The surface covered by this binder had two parts: a helix carrying charged side chains of both signs and, beside it, a largely hydrophobic patch of strands. It belonged to putative regulatory protein DBX63_05955 from the Terrabacteria group, possibly just one domain of it. The binder was an antibody Fv. Every structure and effect on binding here is a prediction model's presumably sensible guess, not a measurement.

Target sequence: MAVRLVNVGFGNVVAASRIIAIVAPDSAPAKRVVQEARERSRLIDASHGRRTRAVVVMDSMHVVLSALQPETLAGRVAAETD

Starting design: VH: QVQLVQSGAEVKKPGSSVKVSCKASGYTFTNRDMHWVRQAPGQGLEWMGWIDPDDGKTQYNEKFKGRVTITADKSTSTAYMELSSLRSEDTAVYYCARDGWLENYWGQGTTVTVSS VL: DIQMTQSPSSLSASVGDRVTITCKASQNIIIFLAWYQQKPGKAPKSLISSAFYLVSGVPSRFSGSGSGTDFTLTISSLQPEDFATYFCQQDFSDAWTFGQGTKVEIK

The predicted pose of the binder on its target:
């Protein structure tokens, strides 16, 4: 099965099948997810200094900060699942 | 190394108040919300509320609204839960629990007995 | 308010059995579900976070699965020390809610 990649902003890509959640940065779980990922050195900032609009949780428990909106990312993931 | 150490057991009369403390160590106290959860004998876990120690913001379970007050002291890294107008059904073990993503940490529990 | 419903309320099993406990959320909580073990007189102990993440130090016979509304805790080969009550908890909301618990008794 081919690995499908999803652009999370500024040319940064992740494997679509490895995304387990996409949450808004002001949502209840986002605060603790980002804080704990930072403390564990699992935080990947793909926003390039722009406002974070999505928090992407990977099955490796890495967390990606994206300047793309959750709806945009969800649409890209859905397109890659058929 | 995260530790939450709670104050000792209390015996209270109906109508009085109790204040339980929870001293945190092993992490930056202001970085994580502190929750309070109780468990009556032989019963499940019941969420009471939380505090953000950084700004003092709280949210309470509606069941306890008006009777519970949760506070935090940044200088001592200690959270407090005060429950007023005690009734016999408030007899329970009261836990503090530090919010986390991959693991929550719990205090050892404080037994509060409300008896006439 | 997010309601968490566990099944079964209790079960009895032999050492070596595969045990399955389920938890159903009243709304989509994505993956934000934790499993705890609690022994009499003790605070709850974390087993699984985010539906599937095995907390450090927890034996590999414990596993979690599910997303959305339906979640499962599995003990692949029950050991005598697994006698306990197990709870699910959602942390999708800041207002935590817990399942009512499942008591696991060892024959």
């Amino acid at each position: 099965m081919a690995v499908r990649l999803v652009n999370v902003g500024f040319g940064n890509v992740v494997a679509a099948s490895r995304i387990i959640a996409i949450v808004a940065p002001d949502s209840a779980p986002a605060k603790r997810v980002v804080q704990e990922a930072r403390e564990r050195s699992r935080l990947i900032d793909a926003s390039h200094g722009r406002r974070t609009r999505a928090v992407v949780v990977m099955d490796s428990m890495h967390v990606v900060l994206s300047a793309l909106q959750p709806e945009t990312l969800a649409g890209r993931v859905a397109a890659e699942t058929d | 190394q995260v530790q939450l150490v709670q104050s000792g057991a209390e015996v209270k009369k109906p109508g009085s108040s109790v204040k339980v403390s929870c001293k945190a160590s092993g992490y930056t106290f202001t970085n994580r919300d502190m929750h309070w959860v109780r468990q009556a004998p032989g019963q499940g876990l019941e969420w009471m509320g939380w505090i953000d120690p950084d700004d003092g913001k709280t949210q309470y379970n509606e069941k306890f609204k008006g009777r519970v007050t949760i506070t935090a002291d940044k200088s001592t890294s200690t959270a407090y839960m005060e429950l007023s107008s005690l009734r016999s059904e408030d007899t329970a073990v009261y836990y503090c629990a530090r919010d986390g993503w991959l693991e929550n940490y719990w205090g050892q529990g404080t037994t509060v007995t409300v008896s006439s | 308010d997010i309601q968490m419903t566990q099944s079964p309320s209790s079960l009895s099993a032999s050492v070596g059995d595969r045990v399955t406990i389920t938890c159903k959320a009243s709304q989509n909580i994505i993956i934000f579900l934790a499993w705890y073990q609690q022994k009499p007189g003790k605070a709850p102990k974390s087993l699984i976070s985010s539906a599937f993440y095995l907390v450090s130090g927890v034996p590999s016979r414990f596993s979690g699965s599910g997303s959305g509304t339906d979640f499962t805790l599995t003990i692949s080969s029950l050991q005598p020390e697994d006698f306990a009550t197990y709870f699910c908890q959602q942390d999708f909301s800041d207002a935590w809610t817990f399942g009512q618990g499942t008591k696991v008794e060892i024959k």

Numbering is sequential along each chain, not by an antibody scheme, and binder residues are marked heavy or light. At the start, heavy W101 and heavy L102 in CDR-H3 spanned helix and strands, while the light chain covered the strand patch. Each trial was made on the best design so far, called the baseline, and compared with it.

Trial 1 combined heavy R32Y with heavy D99N, and predicted binding stayed about the same. The tyrosine traded salt bridges with target E36 and E39 for packing against target Q35 and E39 and a hydrogen bond to the latter, while heavy R98 took over pairing with target E36. The asparagine gave up a salt bridge to target R32. Gains and losses apparently cancelled, and neither change was kept.

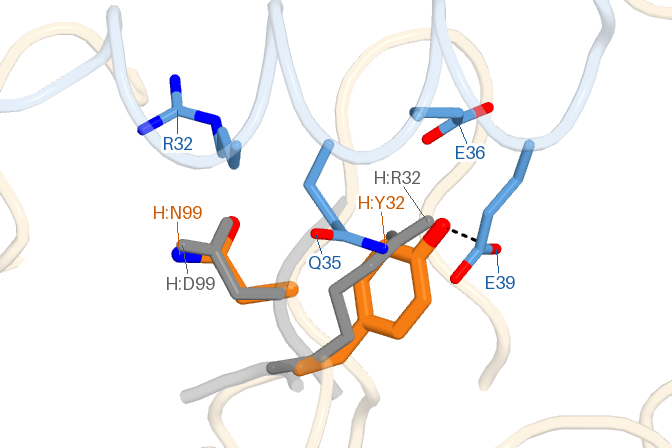
Heavy R32Y and heavy D99N near target R32, Q35, E36 and E39, with old side chains gray, new ones orange and target residues blue. Here and below, any dashes link polar atoms that lie close in one sampled model; the text counts only contacts that most of the models share.

Trial 2 made heavy D33L and light D91P, and the modelled interface deteriorated. Light D91 had held target R32 through packing, a salt bridge and a backbone hydrogen bond; proline retained only the hydrogen bond. Heavy D33 had merely grazed target K31, and leucine found no lasting contact. The light-chain loss seemed the likelier cause, even though light D94 picked up a bridge to the same arginine.

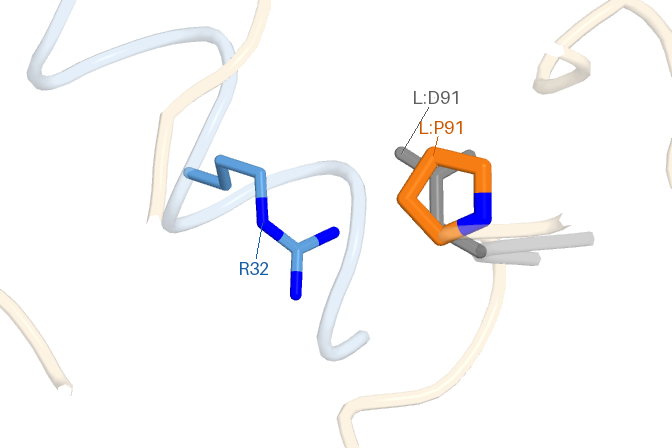
Light D91P beside target R32.

With heavy R32V and heavy D52P in trial 3, predicted binding was weaker. The arginine's salt bridges to target E36 and E39 disappeared, as did the aspartate's to target K31. Unlike the earlier tyrosine, these small nonpolar residues offered the helix nothing in exchange, which probably explained the decline.

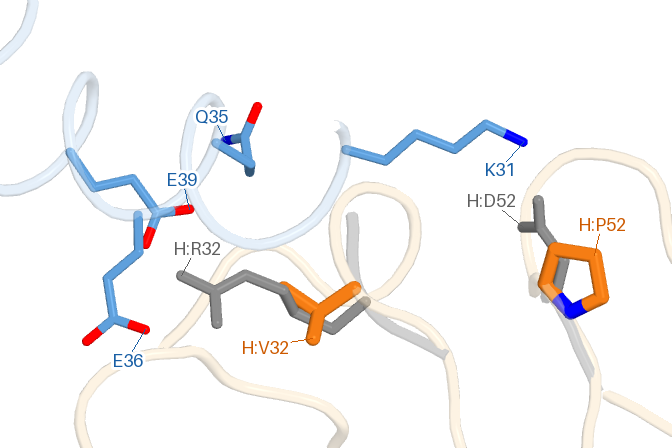
Heavy R32V and heavy D52P with target K31, Q35, E36 and E39.

Trial 4 paired heavy R32Y with heavy W101F, and the modelled interface improved. The tyrosine lay along target Q35, E36 and E39, hydrogen bonding to the last. Phenylalanine no longer reached target R32 but preserved the tryptophan's packing against target V33, E36, V57, M61 and V63, so a smaller ring seemed sufficient. Heavy R98 again paired with target E36, and heavy Y105 gained a hydrogen bond to target R40, although heavy D99 lost its bridge to target R32. Both changes entered the baseline, sharing the credit.

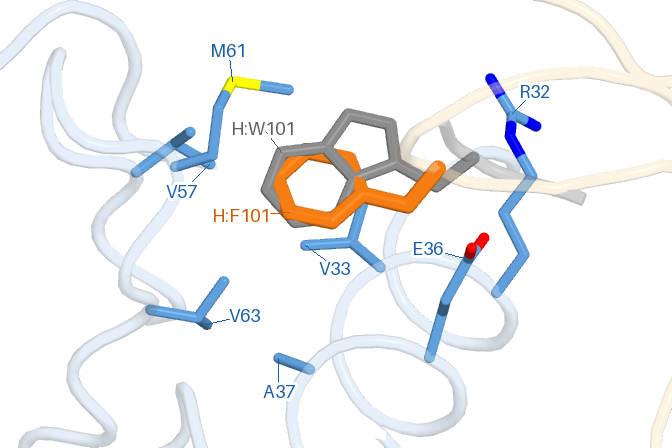
Heavy W101F among target R32, V33, E36, V57, M61 and V63.

Trial 5 introduced heavy Y105S and light F32W, and predicted binding was far weaker. Previously, heavy Y105 had bonded to target R40, and light F32 had rested against target V23 and P29. The variant could not be placed reliably on the target, so its contacts were unknown. Serine may have been too short, or tryptophan too bulky.

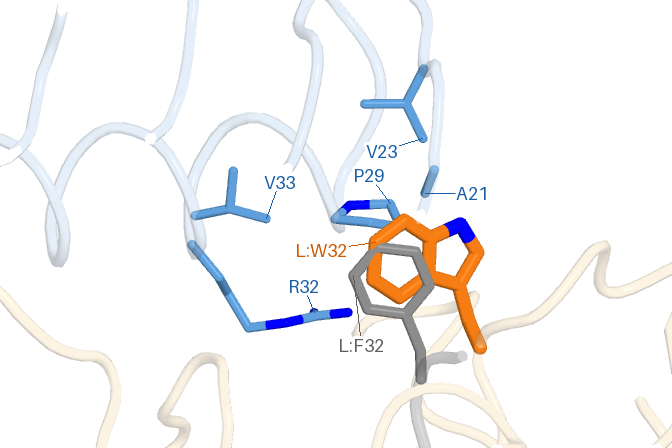
Light F32W with target A21, V23, P29, R32 and V33.

In trial 6, heavy G100Q and heavy F101W made the modelled interface deteriorate. Glutamine exchanged the glycine's backbone hydrogen bond to target R32 for packing and a hydrogen bond with target E36, and the restored tryptophan touched target R32 again. Meanwhile, heavy Y32 and heavy R98 lost their hold on target E36. Glutamine may have displaced better partners, though its effect could not be separated from the larger ring's.

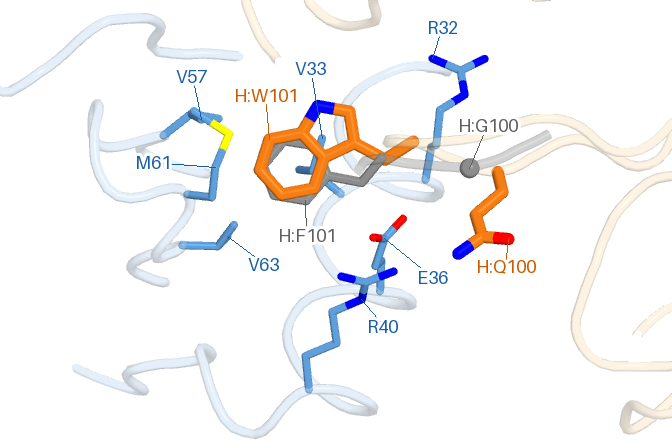
Heavy G100Q and heavy F101W near target R32, V33, E36, R40 and M61.

Trial 7 tested heavy G100F with light S50L, and the modelled interface deteriorated sharply. No dependable binding arrangement emerged. Both original residues were small and already met the target, the glycine at target R32 and the serine at target M61, so crowding at either site was plausible.

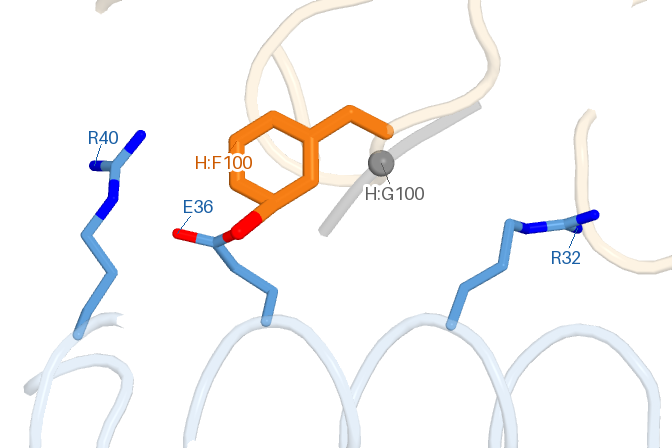
Heavy G100F alongside target R32, E36 and R40.

Light V55A and light F92W, in trial 8, gave stronger predicted binding. In CDR-L3, phenylalanine had only brushed target A28, P29 and R32, whereas tryptophan settled against target V23 and P29, nonpolar surfaces suited to a broad ring. Light position 55 had no persistent contact before or after, making tryptophan the likelier, though unproven, contributor. Elsewhere, heavy D99 regained its bridge to target R32, and heavy E103 engaged target E36 and R40 as heavy Y105 released the latter. Both changes were carried forward.

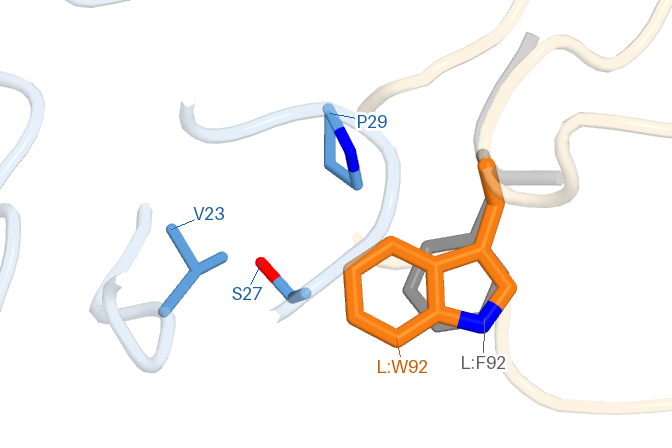
Light F92W next to target V23, S27 and P29.

Trial 9 brought in heavy L102D and light S93Q, and predicted binding became much weaker. The leucine had nestled against target E36, R40 and M61, while the serine had scarcely reached target A28. The variant's placement was too uncertain to read, but aspartate would have removed hydrophobic surface and put a negative charge near target E36.

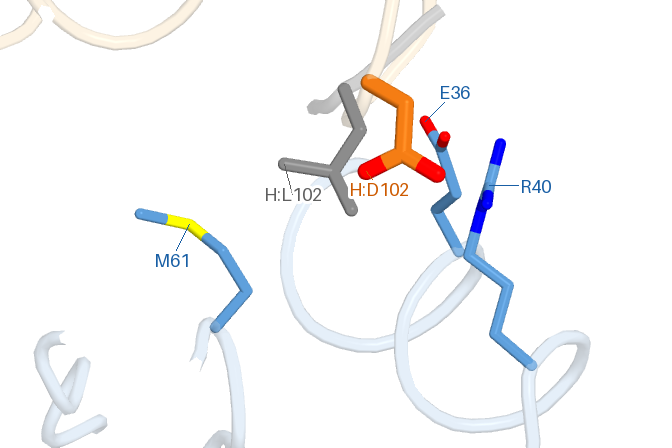
Heavy L102D, laid onto the earlier design's pose, with target E36, R40 and M61.

In trial 10, light I30L and light Y53F left the modelled interface about as good as before. Tyrosine had contacted target M61, and phenylalanine also reached target I20 and D59. However, leucine lost the isoleucine's packing against target A21, heavy F101 slipped from target M61, and light W92 from target V23. These shifts may have offset each other, and the baseline stood.

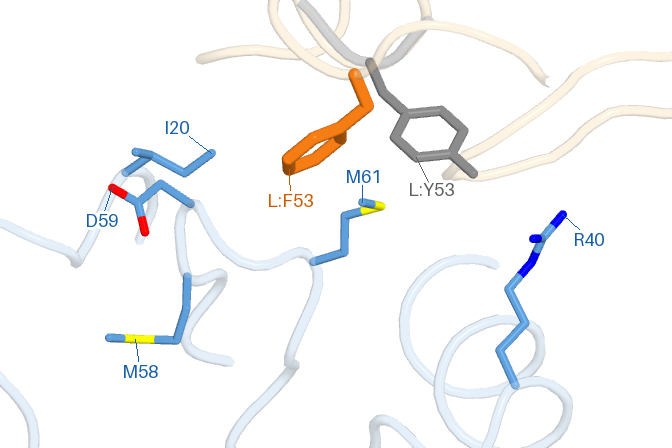
Light Y53F among target I20, R40, M58, D59 and M61.

Trial 11 made heavy L102N and light F52M, and the modelled interface deteriorated greatly. Asparagine kept the leucine's contacts, so those alone explained little, though a polar amide may be costly to bury against target M61. Methionine only skimmed target I20 and D59, where the ring had pressed against target I20 and M61. Heavy D99 and heavy E103 also lost their salt bridges. Either change could have been responsible.

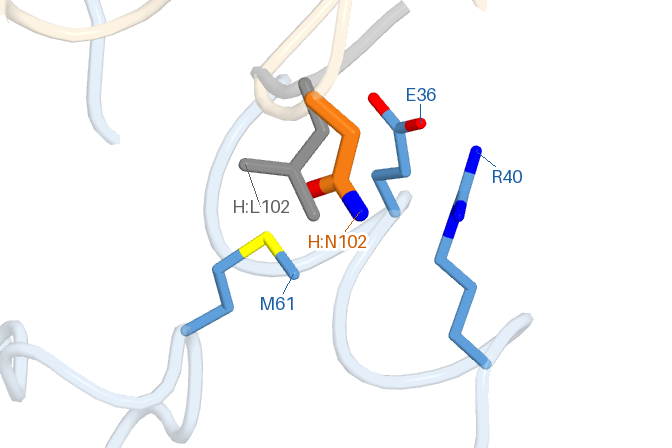
Heavy L102N beside target E36, R40 and M61.

With heavy L102R and light I30T in trial 12, predicted binding was far weaker. The prediction settled on no trustworthy complex. Arginine would have brought positive charge to the leucine's place beside target R40, and threonine would have offered target A21 less hydrophobic surface than isoleucine had.

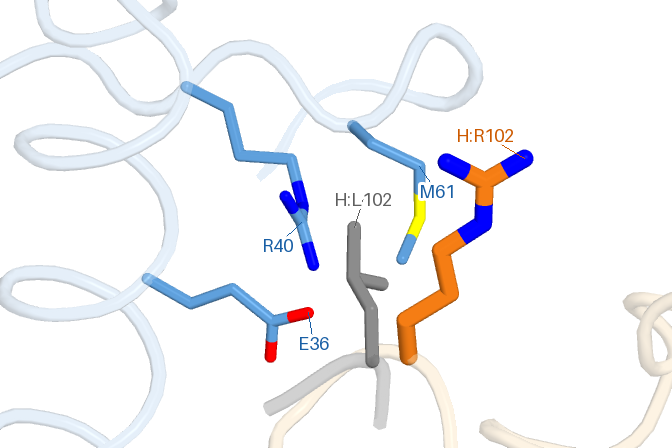
Heavy L102R near target E36, R40 and M61.

Trial 13 combined heavy Y32K and heavy R98G, and the modelled interface deteriorated severely. Lysine formed a salt bridge with target E39 but lacked the tyrosine's packing along the helix, and glycine abolished the bridge to target E36. Heavy D99, G100 and F101 each lost a contact too, suggesting that CDR-H3 had loosened, perhaps through the glycine's flexibility.

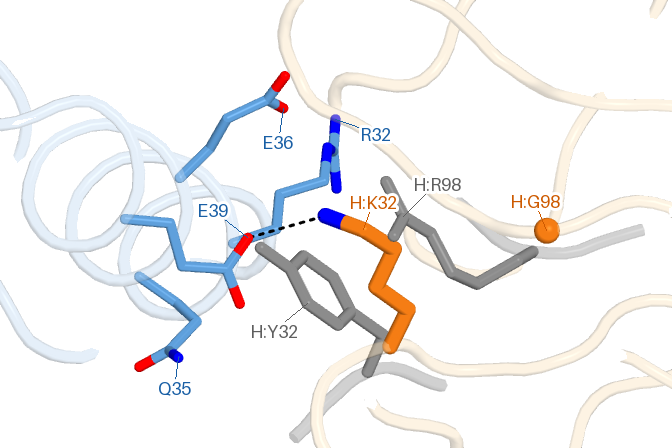
Heavy Y32K and heavy R98G with target R32, Q35, E36 and E39.

Trial 14 joined heavy D99N to light Y53F, and predicted binding was stronger. Phenylalanine again extended its reach from target M61 to target I20 and D59, and light I31 gained target V57. Asparagine largely let go of target R32, but heavy Y32 now leaned on that arginine and hydrogen bonded to the backbone of target E36. These gains seemed to outweigh lost contacts at target R40 and V23. Each change had appeared earlier in a neutral pair, so their value probably depended on the accompanying residues. Both joined the baseline.

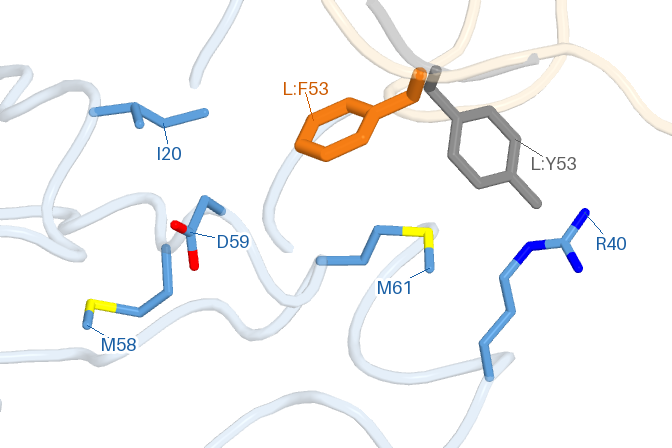
Light Y53F with target I20, R40, M58, D59 and M61.

In trial 15, heavy D52N and heavy L102F made predicted binding much weaker. The neutral asparagine lost the salt bridge to target K31. Phenylalanine touched more than leucine had, adding target A37, R40 and V63, but neighbouring heavy F101 lost packing against target E36 and M61, and heavy Y32 lost its bond to the target backbone. The missing charge, crowding between rings, or both may have been to blame.

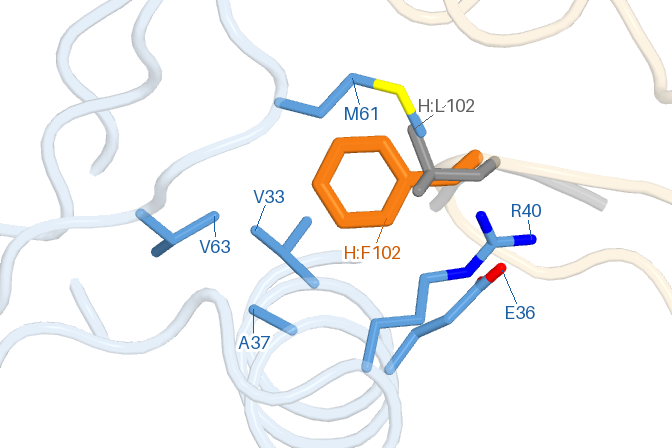
Heavy L102F among target V33, E36, A37, R40, M61 and V63.

The best design was that of trial 14, with far stronger predicted binding than the start and a confidently modelled interface. It carried heavy R32Y, D99N and W101F, and light Y53F, V55A and F92W.

Final design: VH: QVQLVQSGAEVKKPGSSVKVSCKASGYTFTNYDMHWVRQAPGQGLEWMGWIDPDDGKTQYNEKFKGRVTITADKSTSTAYMELSSLRSEDTAVYYCARNGFLENYWGQGTTVTVSS VL: DIQMTQSPSSLSASVGDRVTITCKASQNIIIFLAWYQQKPGKAPKSLISSAFFLASGVPSRFSGSGSGTDFTLTISSLQPEDFATYFCQQDWSDAWTFGQGTKVEIK

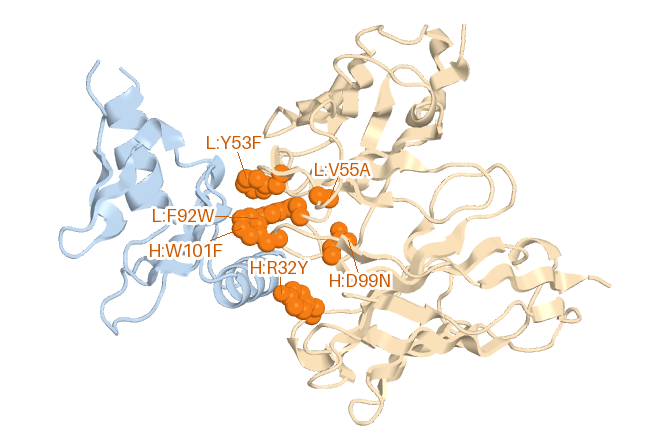
The whole final complex, with the target pale blue, the binder pale orange and side chains that differ from the start as orange spheres.

For this target, the predictions favored a compact hydrophobic centre in CDR-H3: glycine at heavy 100, phenylalanine at heavy 101 against target V33, V57, M61 and V63, and leucine at heavy 102. Along the helix, they favored tyrosine at heavy 32, which both packed and hydrogen bonded, and complementary charges: heavy D52 for target K31, heavy R98 for target E36, and light D91 for target R32. The charge at heavy 99 was dispensable. Over the strands and target P29, they favored hydrophobic cover from light I30, I31, F32, F52, F53 and W92.

The predictions disfavored enlarging heavy G100, giving heavy 102 a charged, polar or aromatic side chain, replacing light F32 or F52, and removing salt bridges without compensating contacts. Because every change was tested with a partner, these preferences were better supported as patterns than as verdicts on single residues.